Scientist: The target is a lipoyl-binding domain-containing protein from Actinomycetota.

Target sequence: MAIDITVPDISGEPAEVYLSEWLVGVGDEVAEGASIAVIEADKAQVEIITPSAGRVVTLHAQPDDQIRVGQVIAVLESP

Starting nanobody: QVQLQESGGGLVQAGGSLRLSCAASGSSDPFDRMGWYRQAPGKQRELVAHSLVGGSTYYADSVKGRFTISRDNAKNTVYLQMNSLKPEDTAVYYCNARQYMSITYLVQYWGQGTQVTVSS

Colleague: Every structure and binding outcome here is a prediction from a modeled interface, not a measurement.

Scientist: Numbering straight along each chain, the first mutant has Thr104Ser and Leu106Ile in the binder's CDR3 loop. What happens?

Colleague: Thr104 pairs backbones with target Ile49 and rests on Pro51, while Leu106 pairs with target Glu47 and packs against it and Ile49. Predicted affinity decreases sharply, with no reliable pose. Even conservative swaps may disturb this pairing with the target's strand.

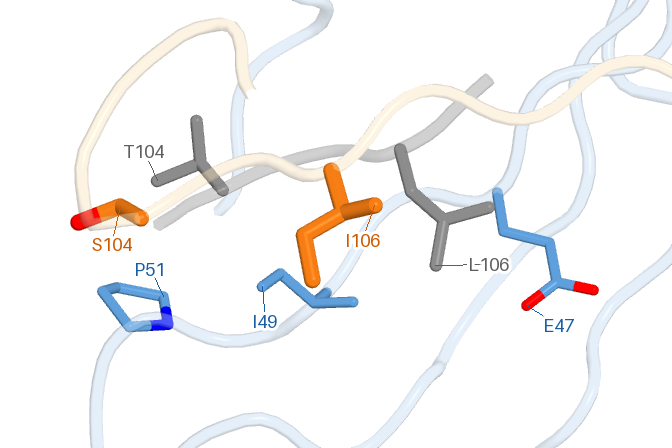
Leu106Ile and Thr104Ser near target Glu47, Ile49 and Pro51, with old side chains gray, new ones orange and target residues blue. Here and below, any dashes link polar atoms that lie close in one sampled model; the description keeps to bonds found in a majority of the models.

Scientist: What about Leu106Phe with Val107Gly?

Colleague: Leu106 lies on target Glu47 and Ile49, and Val107 grazes target Ala44 through Val46. Again predicted affinity decreases steeply, and the placement is uncertain. The ring may fit poorly, or glycine may loosen the loop.

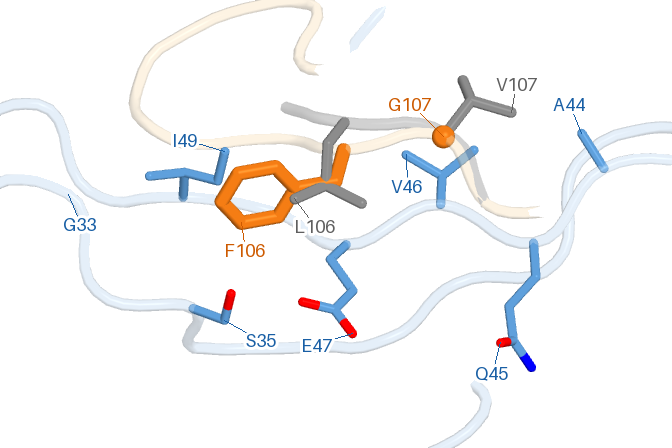
Leu106Phe and Val107Gly, overlaid on the parent's pose, near target Ala44 through Glu47 and Ile49.

Scientist: And Ile103Arg with Gln108Arg?

Colleague: Ile103 rests on target Pro51. Gln108 pairs backbones with target Gln45 and hydrogen-bonds to it and Glu47. Predicted affinity increases, making this the parent sequence. Arg103 forms a salt bridge with target Glu32 and bonds to Pro51's backbone, while Arg108 keeps target Gln45 and bridges to Glu47. Matching these acidic residues probably outweighs binder Tyr105 losing contact with target Ile48.

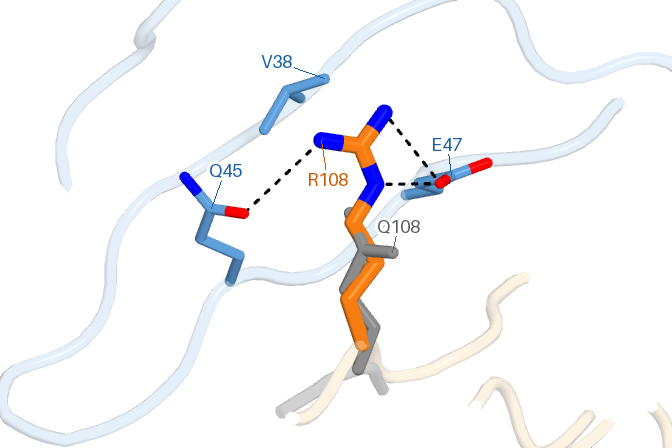
Gln108Arg beside target Val38, Gln45 and Glu47.

Scientist: How do Thr57Ile, Arg103Thr and Leu106Lys fare?

Colleague: Thr57, in CDR2, has no lasting contact, Arg103 bridges to target Glu32, and Leu106 covers target Glu47 and Ile49. Predicted affinity increases, and all three swaps join the parent sequence. Thr103 only brushes the target, Lys106 keeps the backbone pairing and Ile49 packing, and binder Arg33 gains a salt bridge to target Glu47. That bridge may help, though no swap is isolated.

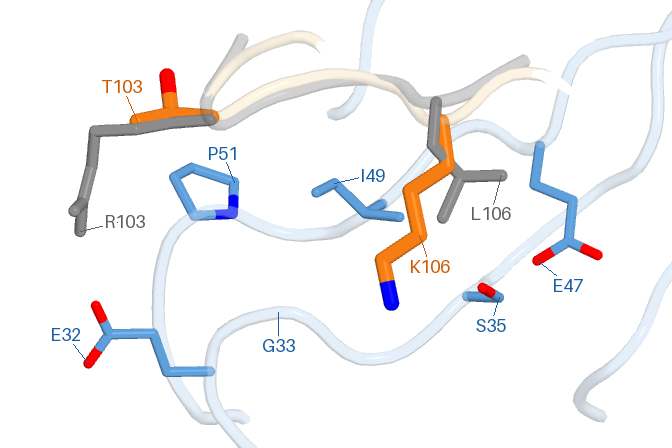
Leu106Lys and Arg103Thr near target Glu32, Glu47, Ile49 and Pro51.

Scientist: What follows from Lys106Glu with Arg108His?

Colleague: Lys106 pairs backbones with target Glu47, whose side chain Arg108 bridges. There is a large decrease in predicted affinity, and no dependable pose. Adding an acid and removing two positive charges probably clashes with this acidic surface.

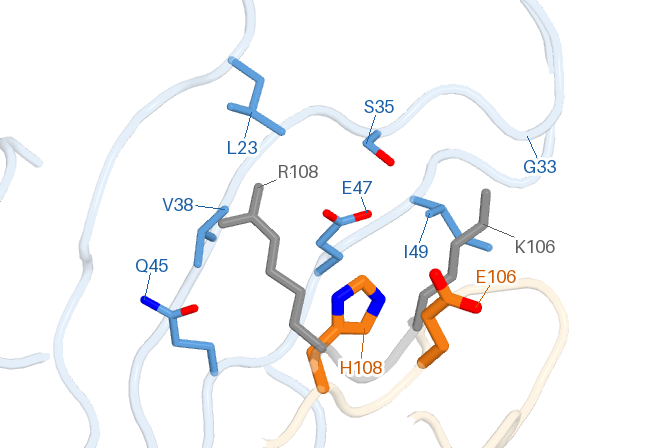
Arg108His and Lys106Glu near target Gln45, Glu47 and Ile49.

Scientist: And Arg98Tyr, Tyr105Met and Lys106Leu?

Colleague: Arg98 bridges to target Glu47, Tyr105 nestles against target Pro8, Ile10 and Val46, and Lys106 lies on target Ile49. Predicted affinity decreases greatly, leaving the pose unresolved. Leucine served at 106 earlier, so the lost bridge or ring is the likelier cause.

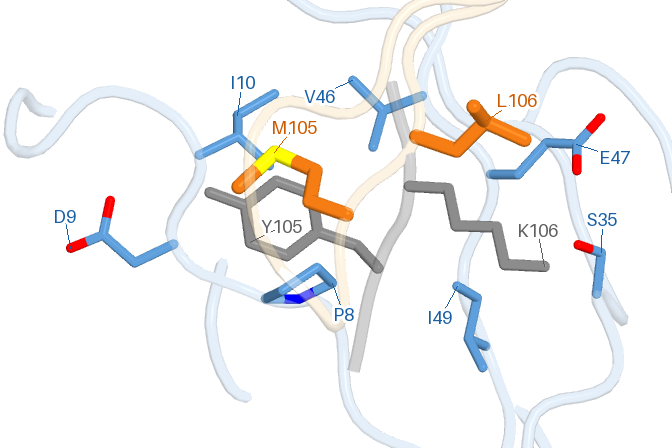
Tyr105Met and Lys106Leu near target Pro8, Ile10, Val46 and Ile49.

Scientist: What do Pro30Thr, Leu52Tyr and Tyr100Arg do?

Colleague: Pro30 in CDR1 and Leu52 in CDR2 make no consistent contact, and Tyr100 leans on target Ile49. This mutant increases predicted affinity and becomes the parent sequence. Arg100 keeps that packing and bridges to target Glu32, while Lys106 gains a hydrogen bond to target Gly33's backbone. Thr30 and Tyr52 remain unengaged, so the new polar contacts are a plausible explanation, though the swaps are not separated.

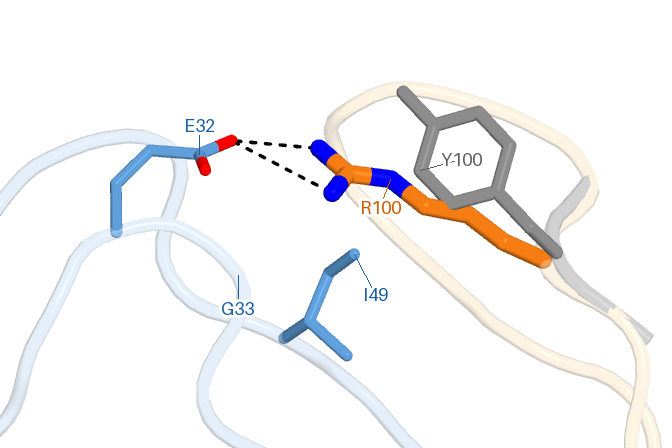
Tyr100Arg beside target Glu32, Gly33 and Ile49.

Scientist: How about Tyr105Lys with Arg108Tyr?

Colleague: Tyr105 covers the target's Pro8, Ile10 and Val46 patch, and Arg108 engages target Val38, Gln45 and Glu47. Predicted affinity decreases markedly, without a credible pose. Lysine probably suits the nonpolar patch poorly, and tyrosine cannot replace a salt bridge.

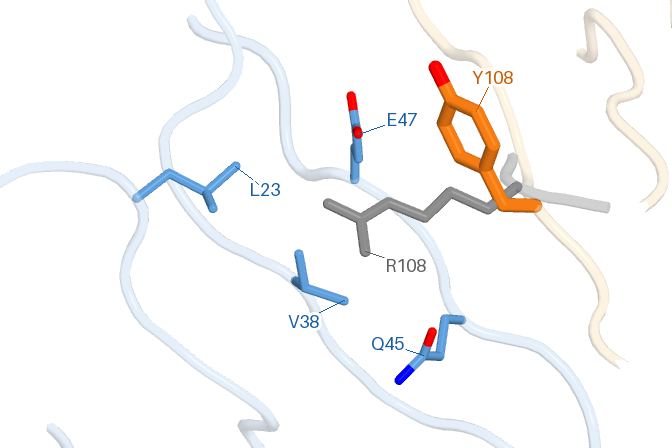
Arg108Tyr near target Val38, Gln45 and Glu47.

Scientist: And Arg108Tyr with Thr104Met?

Colleague: Arg108 bridges to target Glu47, and Thr104 pairs backbones with target Ile49. The decrease in predicted affinity is again large, and no pose is convincing. The shared Arg108Tyr is suspect, although methionine may contribute.

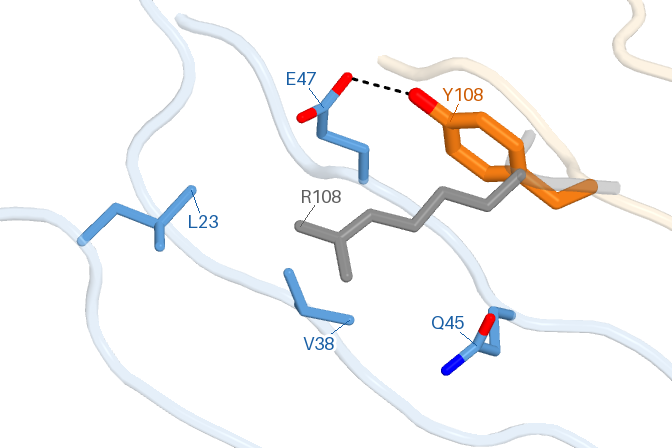
Arg108Tyr with target Leu23, Val38, Gln45 and Glu47.

Scientist: What comes of Arg98Asp, Tyr105Asn and Arg108Lys?

Colleague: Both arginines bridge to target Glu47, and Tyr105 covers the nonpolar patch. Predicted affinity decreases heavily, with no trustworthy contacts to read. Aspartate may repel Glu47, asparagine offers little nonpolar surface, and lysine keeps the charge but lacks arginine's broad hydrogen-bonding group.

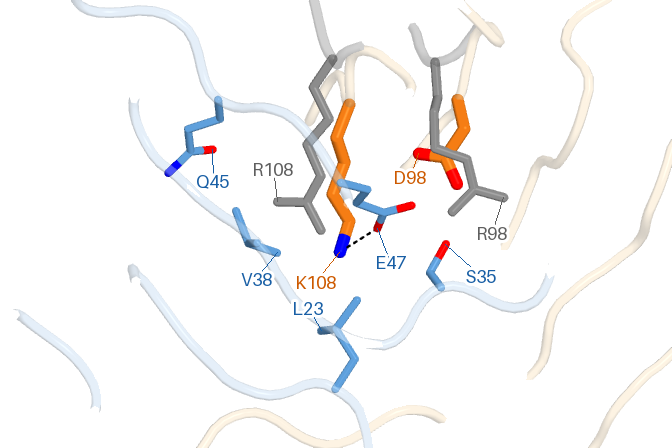
Arg108Lys and Arg98Asp near target Val38, Gln45 and Glu47.

Scientist: What about Arg98Ser with Thr103Ser?

Colleague: Arg98 bridges to target Glu47, whereas Thr103 skims target Ile49 through Pro51. Predicted affinity decreases strongly. Both serines make only glancing contact, and binder Arg108 leaves target Val38. Since position 103 changes little, the missing bridge probably matters most.

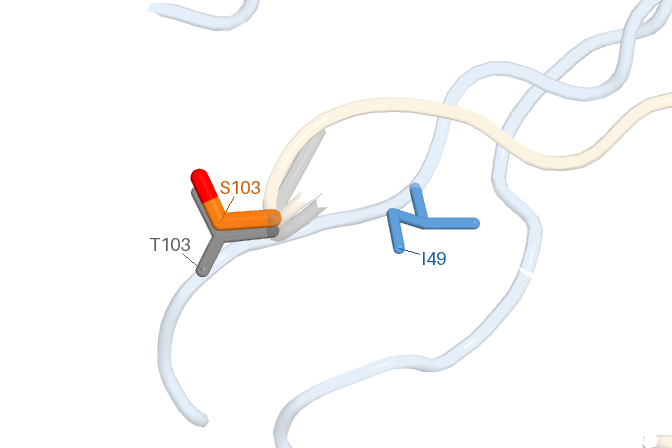
Thr103Ser beside target Ile49.

Scientist: And Arg33Tyr, Ser102Ala and Tyr105Leu?

Colleague: Arg33, in CDR1, bridges to target Glu47, Ser102 grazes target Ile49, and Tyr105 spans the nonpolar patch. Together the swaps greatly decrease predicted affinity. Tyr33 has no stable contact, Ala102 still grazes, and Leu105 retains only target Pro8. Lys106 gains packing on target Glu47 but loses Gly33, while Arg108 loses target Val38 and a Gln45 hydrogen bond. Removing the bridge and ring seems to unsettle the wider interface.

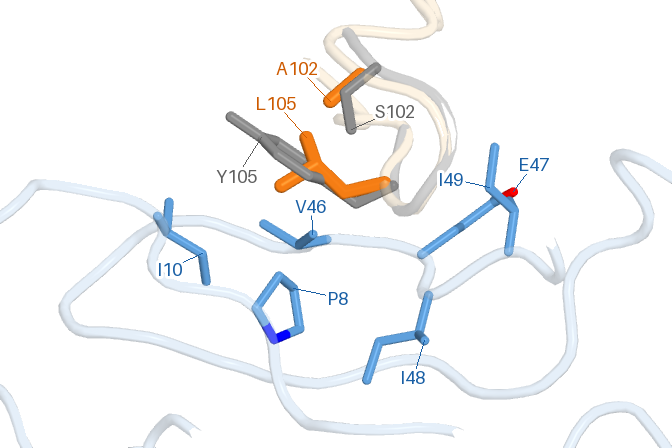
Tyr105Leu and Ser102Ala near target Pro8, Ile10, Val46 and Ile49.

Scientist: How do Arg100Lys, Tyr105Trp and Lys106Tyr compare?

Colleague: Arg100 bridges to target Glu32, Tyr105 sits on the patch, and Lys106 bonds to target Gly33. Predicted affinity decreases. Trp105 preserves the patch contacts, but Lys100 forms no bridge, and Tyr106 lies on target Glu47 and Ile49 without the Gly33 bond. The polar losses probably explain it, suggesting that charge alone is insufficient at 100.

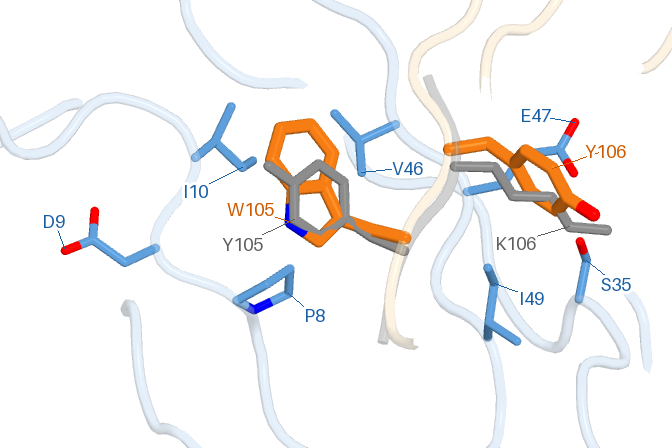
Tyr105Trp and Lys106Tyr near target Pro8, Ile10, Val46, Glu47 and Ile49.

Scientist: What about Tyr105Leu with Arg108Ile?

Colleague: Tyr105 touches target Pro8, Ile10 and Val46, and Arg108 holds target Gln45 and Glu47. Predicted affinity decreases severely, and the pose is doubtful. Leucine may cover too little of the patch, and isoleucine's side chain cannot make arginine's polar bonds.

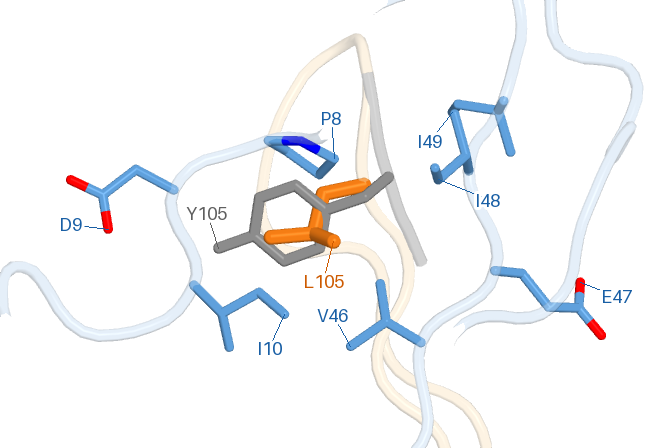
Tyr105Leu near target Pro8, Ile10 and Val46.

Scientist: Suppose Arg100Tyr, Thr103Ile and Lys106Leu restore three starting residues?

Colleague: Arg100 and Lys106 reach target Glu32 and Gly33 respectively, while Thr103 hardly engages. The result is a decrease in predicted affinity. Tyr100 and Leu106 both pack against target Ile49, and Ile103 stays peripheral. Packing apparently does not repay the lost salt bridge and hydrogen bond.

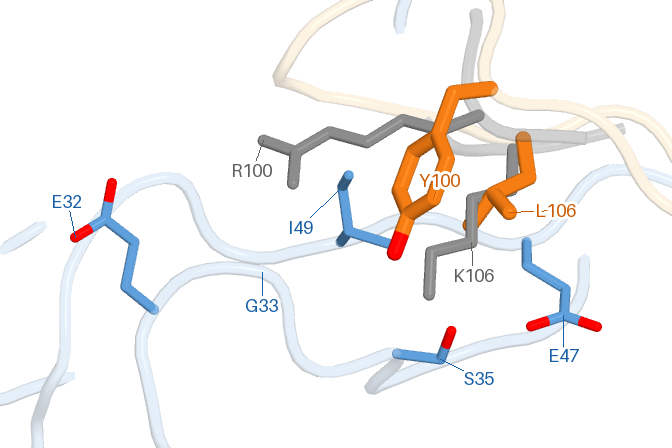
Lys106Leu and Arg100Tyr near target Glu32, Gly33, Glu47 and Ile49.

Scientist: And Arg100Tyr and Lys106Leu with Arg108Phe?

Colleague: The outgoing side chains bond to target Glu32, Gly33, Gln45 and Glu47. Here predicted affinity decreases sharply, and no clear pose emerges. Given the previous mutant's milder loss, replacing Arg108 probably adds substantial harm.

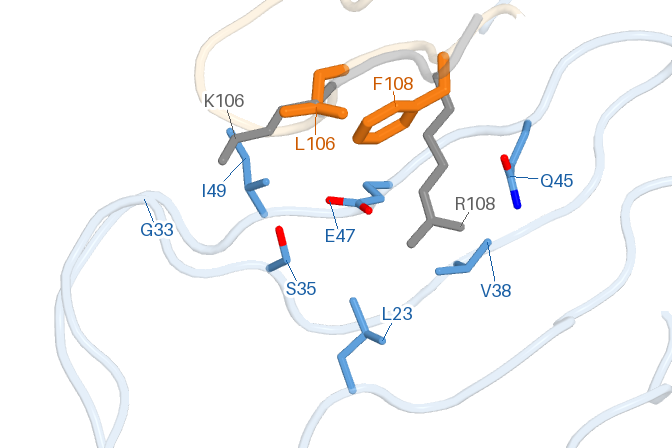
Lys106Leu and Arg108Phe near target Gly33, Val38, Gln45 and Glu47.

Scientist: What does Arg100Tyr do alongside Lys106Ser?

Colleague: Arg100 and Lys106 both lie on target Ile49 while reaching Glu32 and Gly33. Predicted affinity decreases by a wide margin. Tyr100 keeps Ile49, Ser106 retains only backbone pairing, and Arg108 slips off target Val38. Comparison with the milder Leu106 mutant suggests that 106 needs enough length to pack, though position 103 also differs.

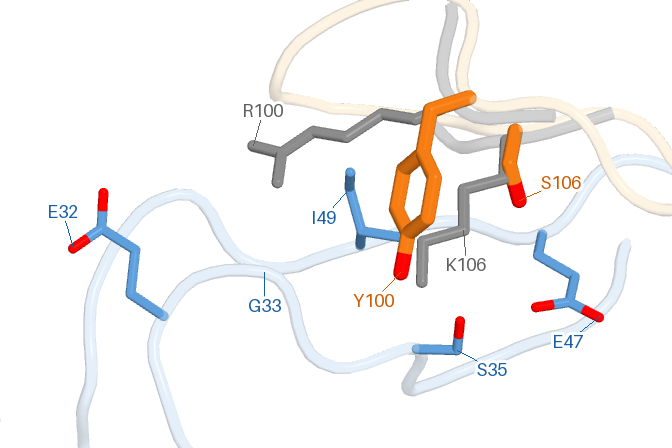
Lys106Ser and Arg100Tyr near target Glu32, Gly33, Glu47 and Ile49.

Scientist: How about Tyr105Trp with Arg108Tyr?

Colleague: Tyr105 occupies the nonpolar patch, and Arg108 grips target Gln45 and Glu47. A steep decrease in predicted affinity follows, with no settled pose. Tryptophan keeps the patch contacts in an earlier mutant, so suspicion falls mainly on losing Arg108.

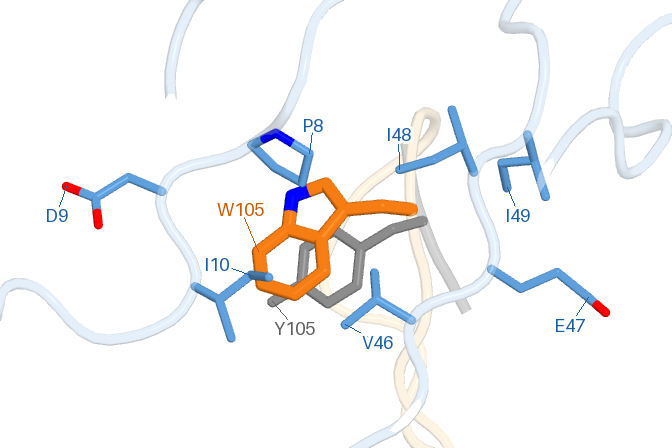
Tyr105Trp near target Pro8, Ile10 and Val46.

Scientist: And Lys106Leu with Arg108Ser?

Colleague: Lys106 bonds to target Gly33, and Arg108 spans target Val38, Gln45 and Glu47. Predicted affinity decreases greatly. Both positions keep their backbone pairing, but the salt bridges from binder positions 33, 100 and 108 disappear, as does Arg100's packing. New contacts from Tyr105 to target Ile48 and Tyr109 to target Ala44 apparently cannot compensate.

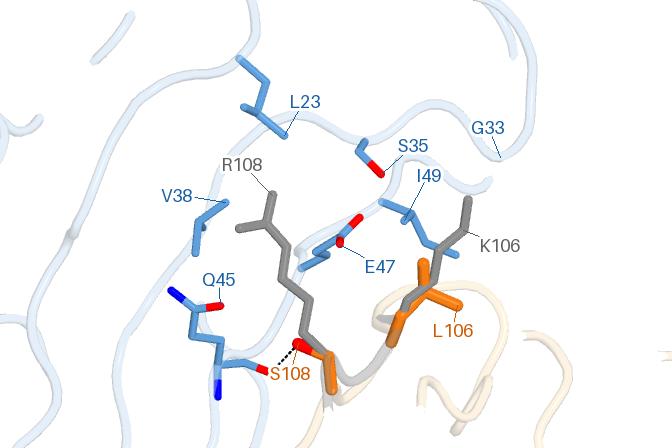
Lys106Leu and Arg108Ser near target Gly33, Gln45, Glu47 and Ile49.

Scientist: Which design comes out best overall?

Colleague: The parent sequence carrying Pro30Thr, Leu52Tyr, Thr57Ile, Tyr100Arg, Ile103Thr, Leu106Lys and Gln108Arg. Its predicted affinity is far above the starting nanobody's, with moderate confidence in the modeled interface.

Final sequence: QVQLQESGGGLVQAGGSLRLSCAASGSSDTFDRMGWYRQAPGKQRELVAHSYVGGSIYYADSVKGRFTISRDNAKNTVYLQMNSLKPEDTAVYYCNARQRMSTTYKVRYWGQGTQVTVSS

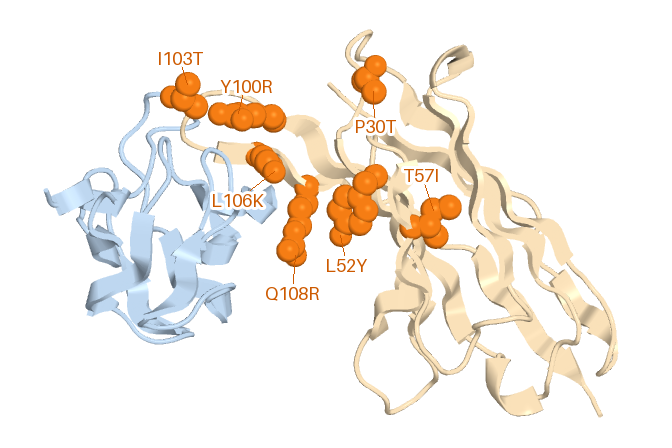
The final complex, with the target pale blue, the binder pale orange and side chains that differ from the start as orange spheres.

Scientist: So what does this target want from a binder?

Colleague: The predictions favor a CDR3 whose backbone at 104, 106 and 108 pairs with target Ile49, Glu47 and Gln45, surrounded by positive side chains. Arginines at binder positions 33, 98 and 108 converge on target Glu47, and another at 100 reaches target Glu32. Lysine suits 106, apparently because it both packs on target Ile49 and bonds to Gly33. An aromatic ring at 105 covers target Pro8, Ile10 and Val46, while framework Trp110 hydrogen-bonds to target Gln45.

They disfavor acidic or very short side chains at 98 and 106, nonaromatic residues at 105, and replacing the bridging arginines, even with lysine. Because every mutant combines swaps, these preferences for single positions remain inferences.